A protein surface made of an exposed strand edge, tyrosine rings and an acidic loop poses a mixed chemical problem: a binder must cover nonpolar atoms while replacing the water around polar ones. This site belonged to an RNase H type-1 domain-containing protein from diatoms (Bacillariophyta), and its partner was an 81-residue minibinder. All structures and binding effects described here were predicted, not measured.

Target sequence: MPHYYGLIIYFDGASKSNPHGPAGSGWTLYEMDPDGDTDGERLAQGQDYLGYNISNNQAEYHGLEGALKFMNKNDISCQYLHIRGDSQIVINQLHGKYQVRSKNIIGYYNAVMKELASIQCGAAEYTHINRAENREADAMANNSIRRKRSKSVWG

Starting binder: MKITLEELDEKVKHSKGRKAWELFEILVKSVKDDDPSLSVAEVAIIASDIFSPIAKKHDSNFVLNKVPEAMAEIVARILAQ

Predicted complex (target, then binder):
Amino acid sequence: MPHYYGLIIYFDGASKSNPHGPAGSGWTLYEMDPDGDTDGERLAQGQDYLGYNISNNQAEYHGLEGALKFMNKNDISCQYLHIRGDSQIVINQLHGKYQVRSKNIIGYYNAVMKELASIQCGAAEYTHINRAENREADAMANNSIRRKRSKSVWG
Amino acid sequence: MKITLEELDEKVKHSKGRKAWELFEILVKSVKDDDPSLSVAEVAIIASDIFSPIAKKHDSNFVLNKVPEAMAEIVARILAQ
């Protein structure tokens, strides 16, 4: 069973004509560079086409759920898990600074927390990053919409 | 490796992310060294109870795993290093 010292997840969502148009999510999973500040090797990436009536925030949560499901399916564990996204609101909800009370979000939040609880890791850190730092996850989300295709792959 | 609570608080204040995790590893080893009769599960509980409020005070984005079985397995790996 693969075990890493540090892993990094990038996640994002897209919702065209939010929330009425087509939506998708994307994520990447990196091994953390030994120096700790930069990405090491990309281990995996994924995307999900979500159909219609999914808001931007819902799609972002689904992106993180997708990465965590990939980790659980493959029995990936780590000591330290860095979770990075470009929505300050979503990041603040994930680490508990903001309560999640919205009926439209609570189900997605709970799904993420359920997957996270199944992962053997020592600590998680949640970091808000700017959009320029999240281009790969954004591209996966948009590709899922363009191709109407869900996938996850090693590499 | 012995670390006082005051030293730990000061170091965590100036540490983020991976460096904060490294301080938790040091604390785990210190707890075991202070009482070698402790089980892995007991070390995990004690170290987590010490570290969590300090981490929350200085870096709310850093969250220790609250699932006891998962944390115990991670602590076992730390102690085997």
């Amino acid at each position: 069973m693969p075990h890493y010292y540090g892993l990094i997840i990038y996640f994002d969502g897209a919702s065209k004509s939010n929330p009425h148009g087509p939506a998708g999510s994307g994520w990447t999973l990196y091994e953390m560079d030994p120096d700790g500040d930069t990405d090491g090797e990309r281990l995996a990436q994924g995307q999900d086409y979500l159909g219609y009536n999914i808001s931007n925030n819902q799609a972002e949560y689904h992106g993180l759920e997708g990465a965590l499901k990939f980790m659980n399916k493959n029995d990936i564990s780590c000591q330290y898990l860095h979770i990075r996204g470009d929505s300050q609101i979503v990041i603040n909800q994930l680490h508990g600074k903001y309560q999640v009370r919205s009926k439209n979000i609570i189900g997605y939040y709970n799904a993420v927390m359920k997957e996270l609880a199944s992962i053997q890791c020592g600590a998680a850190e949640y970091t808000h990053i700017n959009r320029a730092e999240n281009r790969e996850a954004d591209a996966m989300a948009n590709n899922s919409i363009r191709r109407k295709r869900s996938k996850s792959v090693w590499g | 490796m012995k670390i006082t609570l005051e030293e730990l608080d000061e170091k965590v204040k100036h540490s983020k992310g991976r460096k904060a995790w490294e301080l938790f590893e040091i604390l785990v080893k210190s707890v075991k060294d202070d009482d070698p009769s402790l089980s892995v599960a007991e070390v995990a509980i004690i170290a987590s109870d010490i570290f969590s409020p300090i981490a929350k005070k200085h870096d709310s984005n850093f969250v220790l795993n609250k699932v006891p079985e998962a944390m115990a397995e991670i602590v076992a790996r730390i102690l085997a290093q």

Each mutant was compared with the parent sequence, the best design up to that point. Mutations always refer to the binder.

Trp21Lys + Leu64Met was a far poorer predicted binder. In the second helix, Trp21 had lain against target Tyr5, Gln79, Tyr80, Gly122 and Ala123, while Leu64 in the binder's strand only grazed the surface. The mutant could not be placed reliably. Losing the broad indole ring was a likely cause, although the two mutations were not separated.

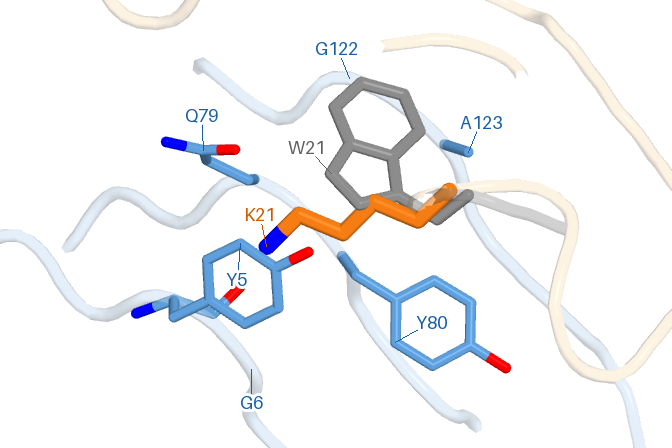
Trp21Lys overlaid on the parent pose near target Tyr5, Gln79 and Tyr80, with the old side chain gray, the new one orange and target residues blue. These views use one predicted model apiece and draw its polar contacts as dashes; only those that persist from model to model count as bonds in the text.

With Val67Asn, predicted affinity was much higher. The loop valine had scarcely reached target Ala117, whereas the asparagine amide hydrogen-bonded to its backbone, plausibly a better use of an exposed polar group. Binder Glu73 also settled against target Gln120. This mutant became the parent sequence.

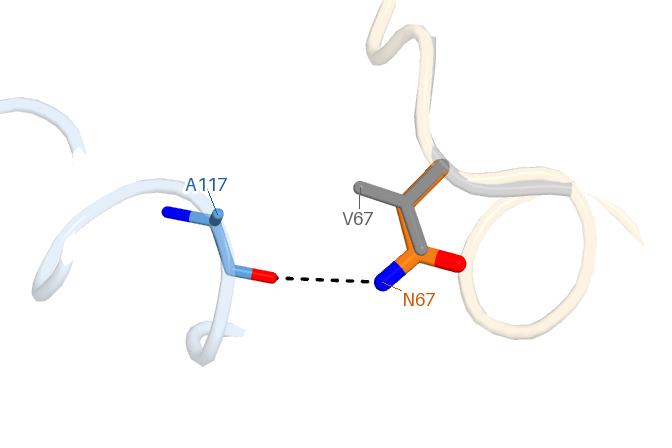
Val67Asn beside target Ala117.

Arg18Lys ranked lower. From the second helix, arginine had touched target Tyr5, Met32 and Pro34 and hydrogen-bonded to the backbone of Asp33 and Pro34. Lysine kept Tyr5 and the Pro34 bond and added a main-chain bond to Asp37, but lost the rest. Its amine probably bridged the loop's carbonyls less well than a guanidinium group.

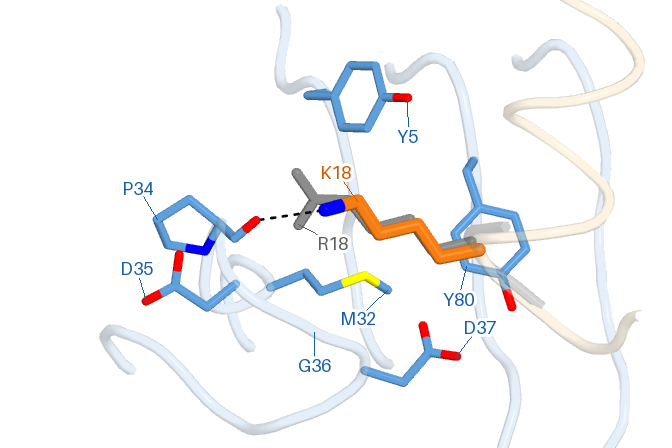
Arg18Lys with target Tyr5, Met32, Pro34 and Asp37.

Ala70His + Glu73Lys, both in the fourth helix, came out ahead in the prediction. Alanine had met only target Gln120; histidine also reached Ser118 and hydrogen-bonded to the Ile119 backbone. Lys73 stayed against Gln120 without the glutamate's hydrogen bond, and binder Arg77 gained a bond to target His3. Either mutation could have contributed, and both were carried forward.

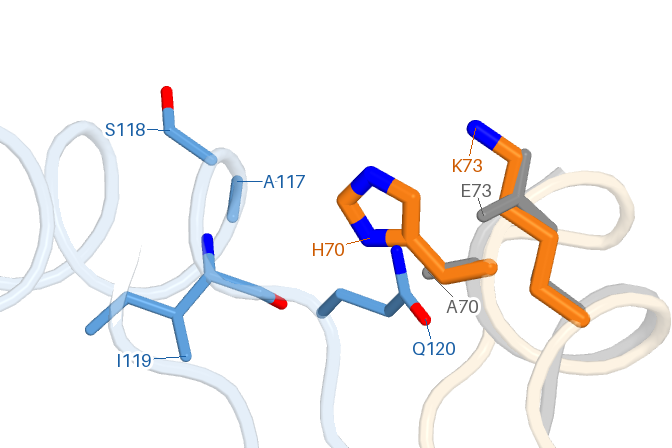
Ala70His + Glu73Lys near target Ser118, Ile119 and Gln120.

Val63Ile + Ile74Tyr made the modelled interaction much weaker. Ile63 preserved the strand pairing with target Ala124 and added contact with His95 and Tyr126. In the fourth helix, Tyr74 gained bonds to the backbone of target Gln120 and Cys121. However, binder His70 lost its hold on Ser118 and Ile119, and Trp21 its bond to Gln79, suggesting that the added bulk displaced neighbouring contacts.

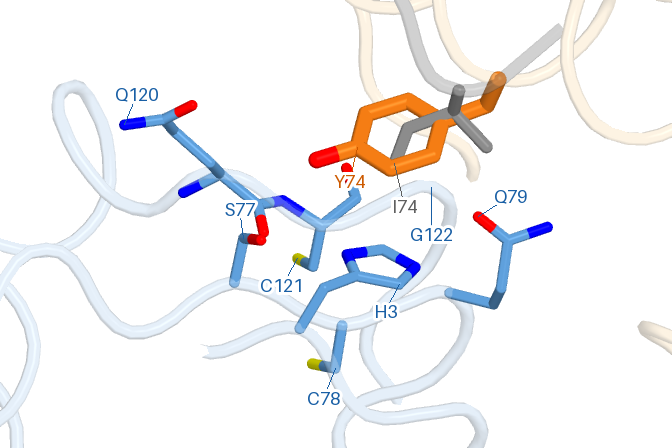
Ile74Tyr among target His3, Gln79, Gln120 and Cys121.

Phe62Met left predicted affinity essentially unchanged. Both side chains extended from the binder's strand onto target Tyr80 and Ala123, so nonpolar coverage seemed to matter more than aromaticity. The parent sequence kept phenylalanine.

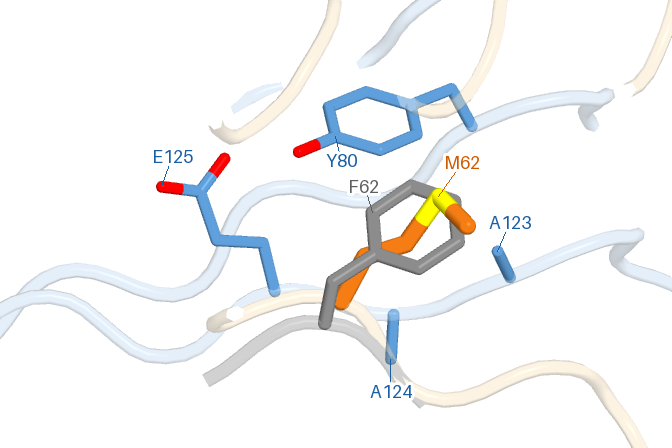
Phe62Met beside target Tyr80 and Ala123.

Ile78Tyr came out behind in the prediction. Either residue at this fourth-helix position merely brushed target Gln79. Binder Trp21 lost its bond to Gln79, but that had also happened without penalty in Phe62Met, so the contacts offered no clear explanation.

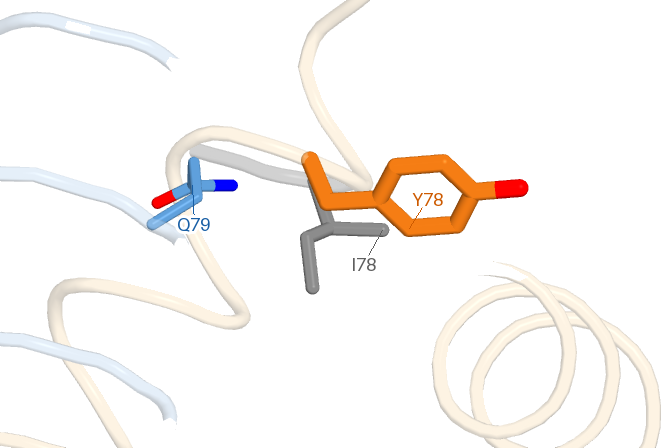
Ile78Tyr near target Gln79.

Gly17Ile ranked far lower. The glycine, in the loop before the second helix, had hydrogen-bonded through its backbone to target Glu125. Isoleucine gave up that bond and pressed against Tyr80, His82 and Glu125. A branched side chain may have crowded this spot or disfavoured a backbone shape open to glycine.

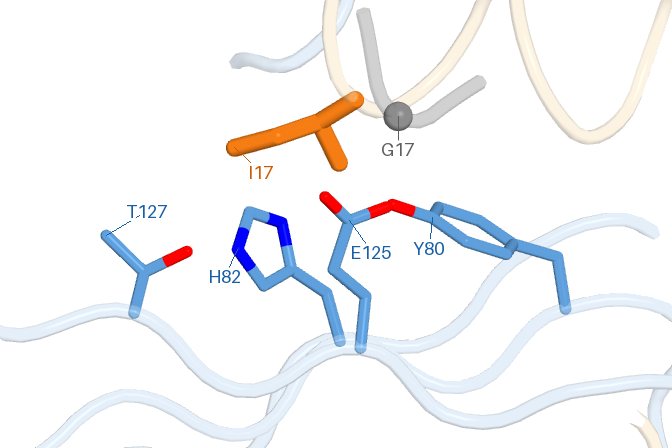
Gly17Ile with target Tyr80, His82 and Glu125.

For Glu25Tyr, predicted affinity was much lower. The second-helix glutamate had rested on target Tyr5 and hydrogen-bonded to it, as a carboxylate readily does with a phenol. The new tyrosine did neither and only skimmed target Gln79, which probably accounted for the drop.

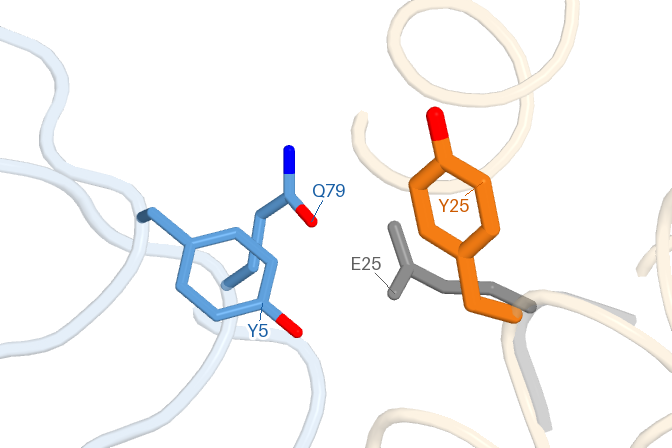
Glu25Tyr near target Tyr5 and Gln79.

Asn61Met ranked about level with the parent sequence and was not kept. This loop residue lost its hydrogen bond to target His95 but lay along His95, Lys97 and Tyr126, with the backbone pairing to Tyr126 intact. The wider contact, and a new backbone bond from binder Ser60 to His95, may have offset the loss.

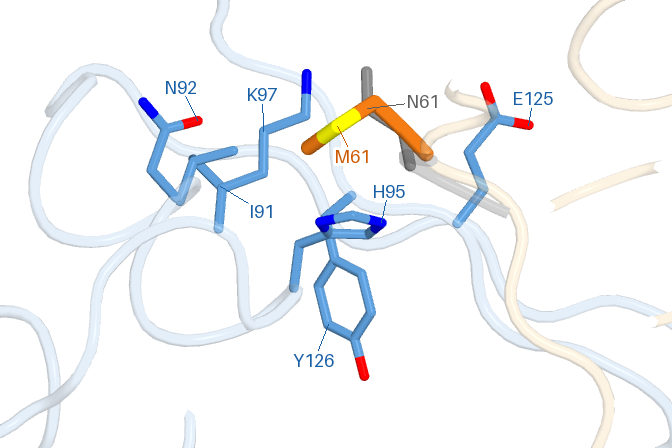
Asn61Met among target His95, Lys97 and Tyr126.

Glu22Trp + Asn67Met gave a poorer predicted binder. Position 22, in the second helix, had only marginal contact with target Tyr5 before and after. The same held for position 67 and target Ala117, since the parent model no longer showed the earlier hydrogen bond. The contacts left the result unexplained, though exposing large nonpolar groups could have been costly.

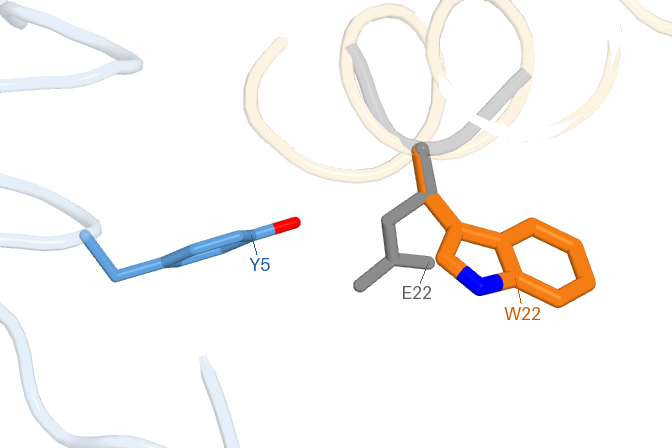
Glu22Trp near target Tyr5.

Lys73Ser made no appreciable difference to the modelled interaction, and lysine stayed. Serine still touched target Gln120, implying that neither length nor positive charge was needed here. The earlier paired gain therefore more likely came from His70 or from removing Glu73.

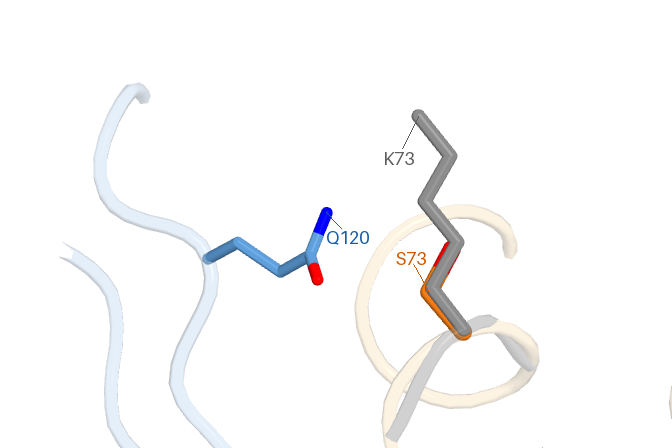
Lys73Ser beside target Gln120.

Trp21Gln fell far behind in the prediction. Of the target patch that tryptophan had covered, from Tyr5 across to Ala123, glutamine reached only Tyr80. This single mutation supported the idea that the patch needed a large nonpolar face, which a polar amide could not supply.

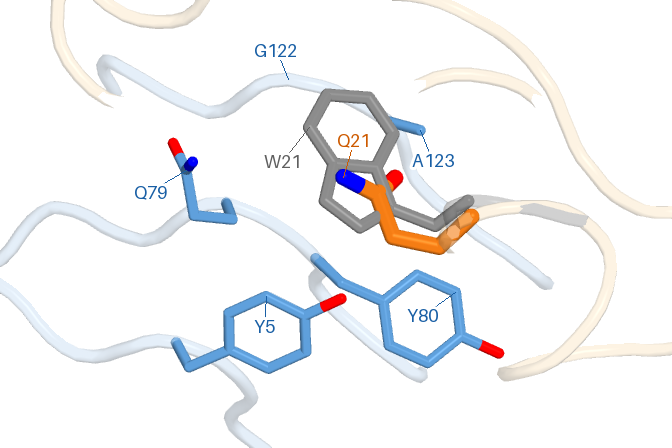
Trp21Gln with target Tyr5, Gln79, Tyr80, Gly122 and Ala123.

Arg18Lys + Asn61Leu lowered predicted affinity. Lys18 lacked arginine's bonds to the backbone of target Asp33 and Gly36, along with its contact with Tyr80. Leu61 kept the pairing with target Tyr126 but lost the His95 bond, much as methionine had. The earlier single mutants pointed to position 18 as the likelier cause.

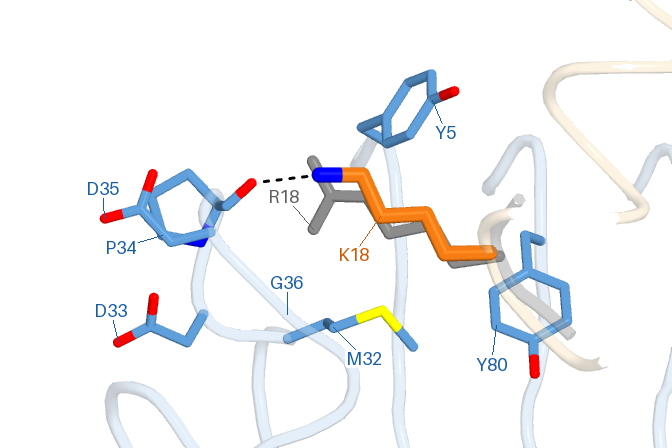
Arg18Lys near target Tyr5, Asp33, Pro34 and Gly36.

Asp59Arg made the modelled interaction much stronger. The loop aspartate had placed a negative charge close to target Glu125, and arginine turned that apparent repulsion into a salt bridge. Binder Arg18 also shifted its packing from target Tyr5 and Pro34 toward Gly36 and Asp37. Binder Gly17 lost its bond to Glu125, suggesting that glycine's value lay more in its size or flexibility. Arg59 joined the parent sequence.

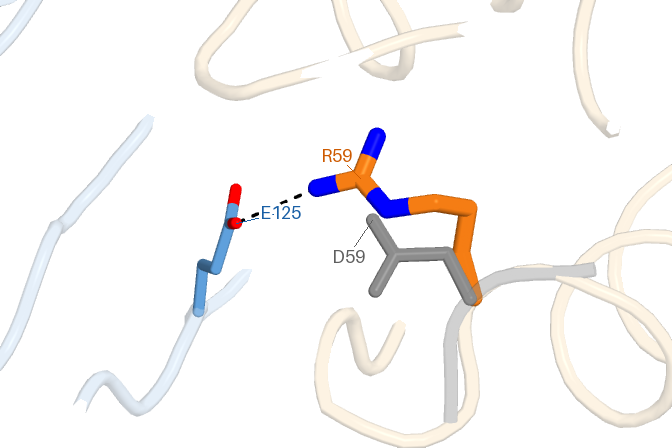
Asp59Arg beside target Glu125.

Arg18Lys + Trp21Met ranked lower than this new parent. Lysine retained bonds to target Asp33, Pro34 and Asp37 but lost Gly36. Methionine covered target Gln79, Tyr80 and Gly122 but missed Tyr5 and Ala123. Each looked like a partial substitute, and their shares of the loss could not be separated.

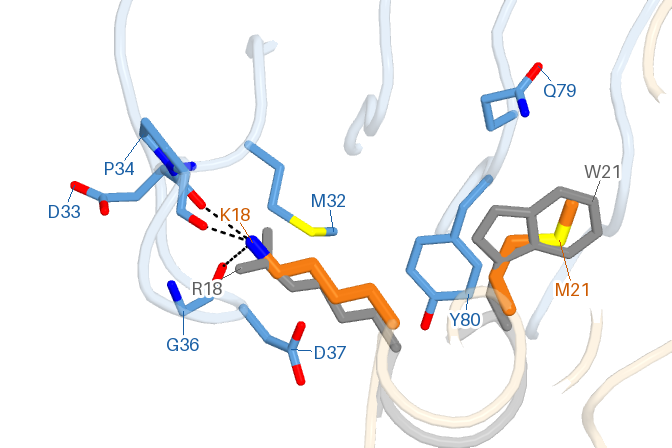
Arg18Lys + Trp21Met with target Asp33, Pro34, Gly36, Gln79 and Tyr80.

The best design overall carried Asp59Arg + Val67Asn + Ala70His + Glu73Lys. It was a far better predicted binder than the start, with a confidently modelled interface.

Final binder: MKITLEELDEKVKHSKGRKAWELFEILVKSVKDDDPSLSVAEVAIIASDIFSPIAKKHRSNFVLNKNPEHMAKIVARILAQ

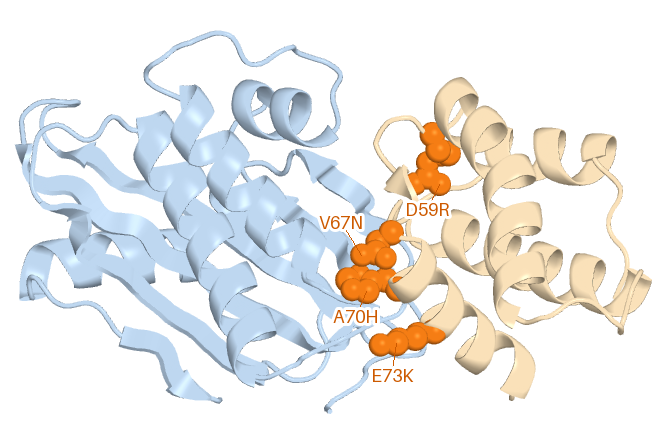
The final complex, with the target pale blue, the binder pale orange and side chains that differ from the start as orange spheres.

Taken together, the predictions favoured a binder with tryptophan at 21 over the target's Tyr5 and Tyr80 patch, arginine at 18 for the backbone of the acidic loop, and glutamate at 25 to bond with Tyr5. They also favoured a positive side chain at 59 opposite target Glu125, a small polar amide at 67 and, less certainly, histidine at 70. Binder residues 61, 63 and 65 paired their backbones with target Tyr126, Ala124 and Gly122. There was latitude for methionine at 61 or 62 and for serine at 73. The models argued against a negative charge at 59, a smaller polar residue at 21, bulk in place of Gly17, tyrosine at 25 or 78, and enlarging 63 and 74 together.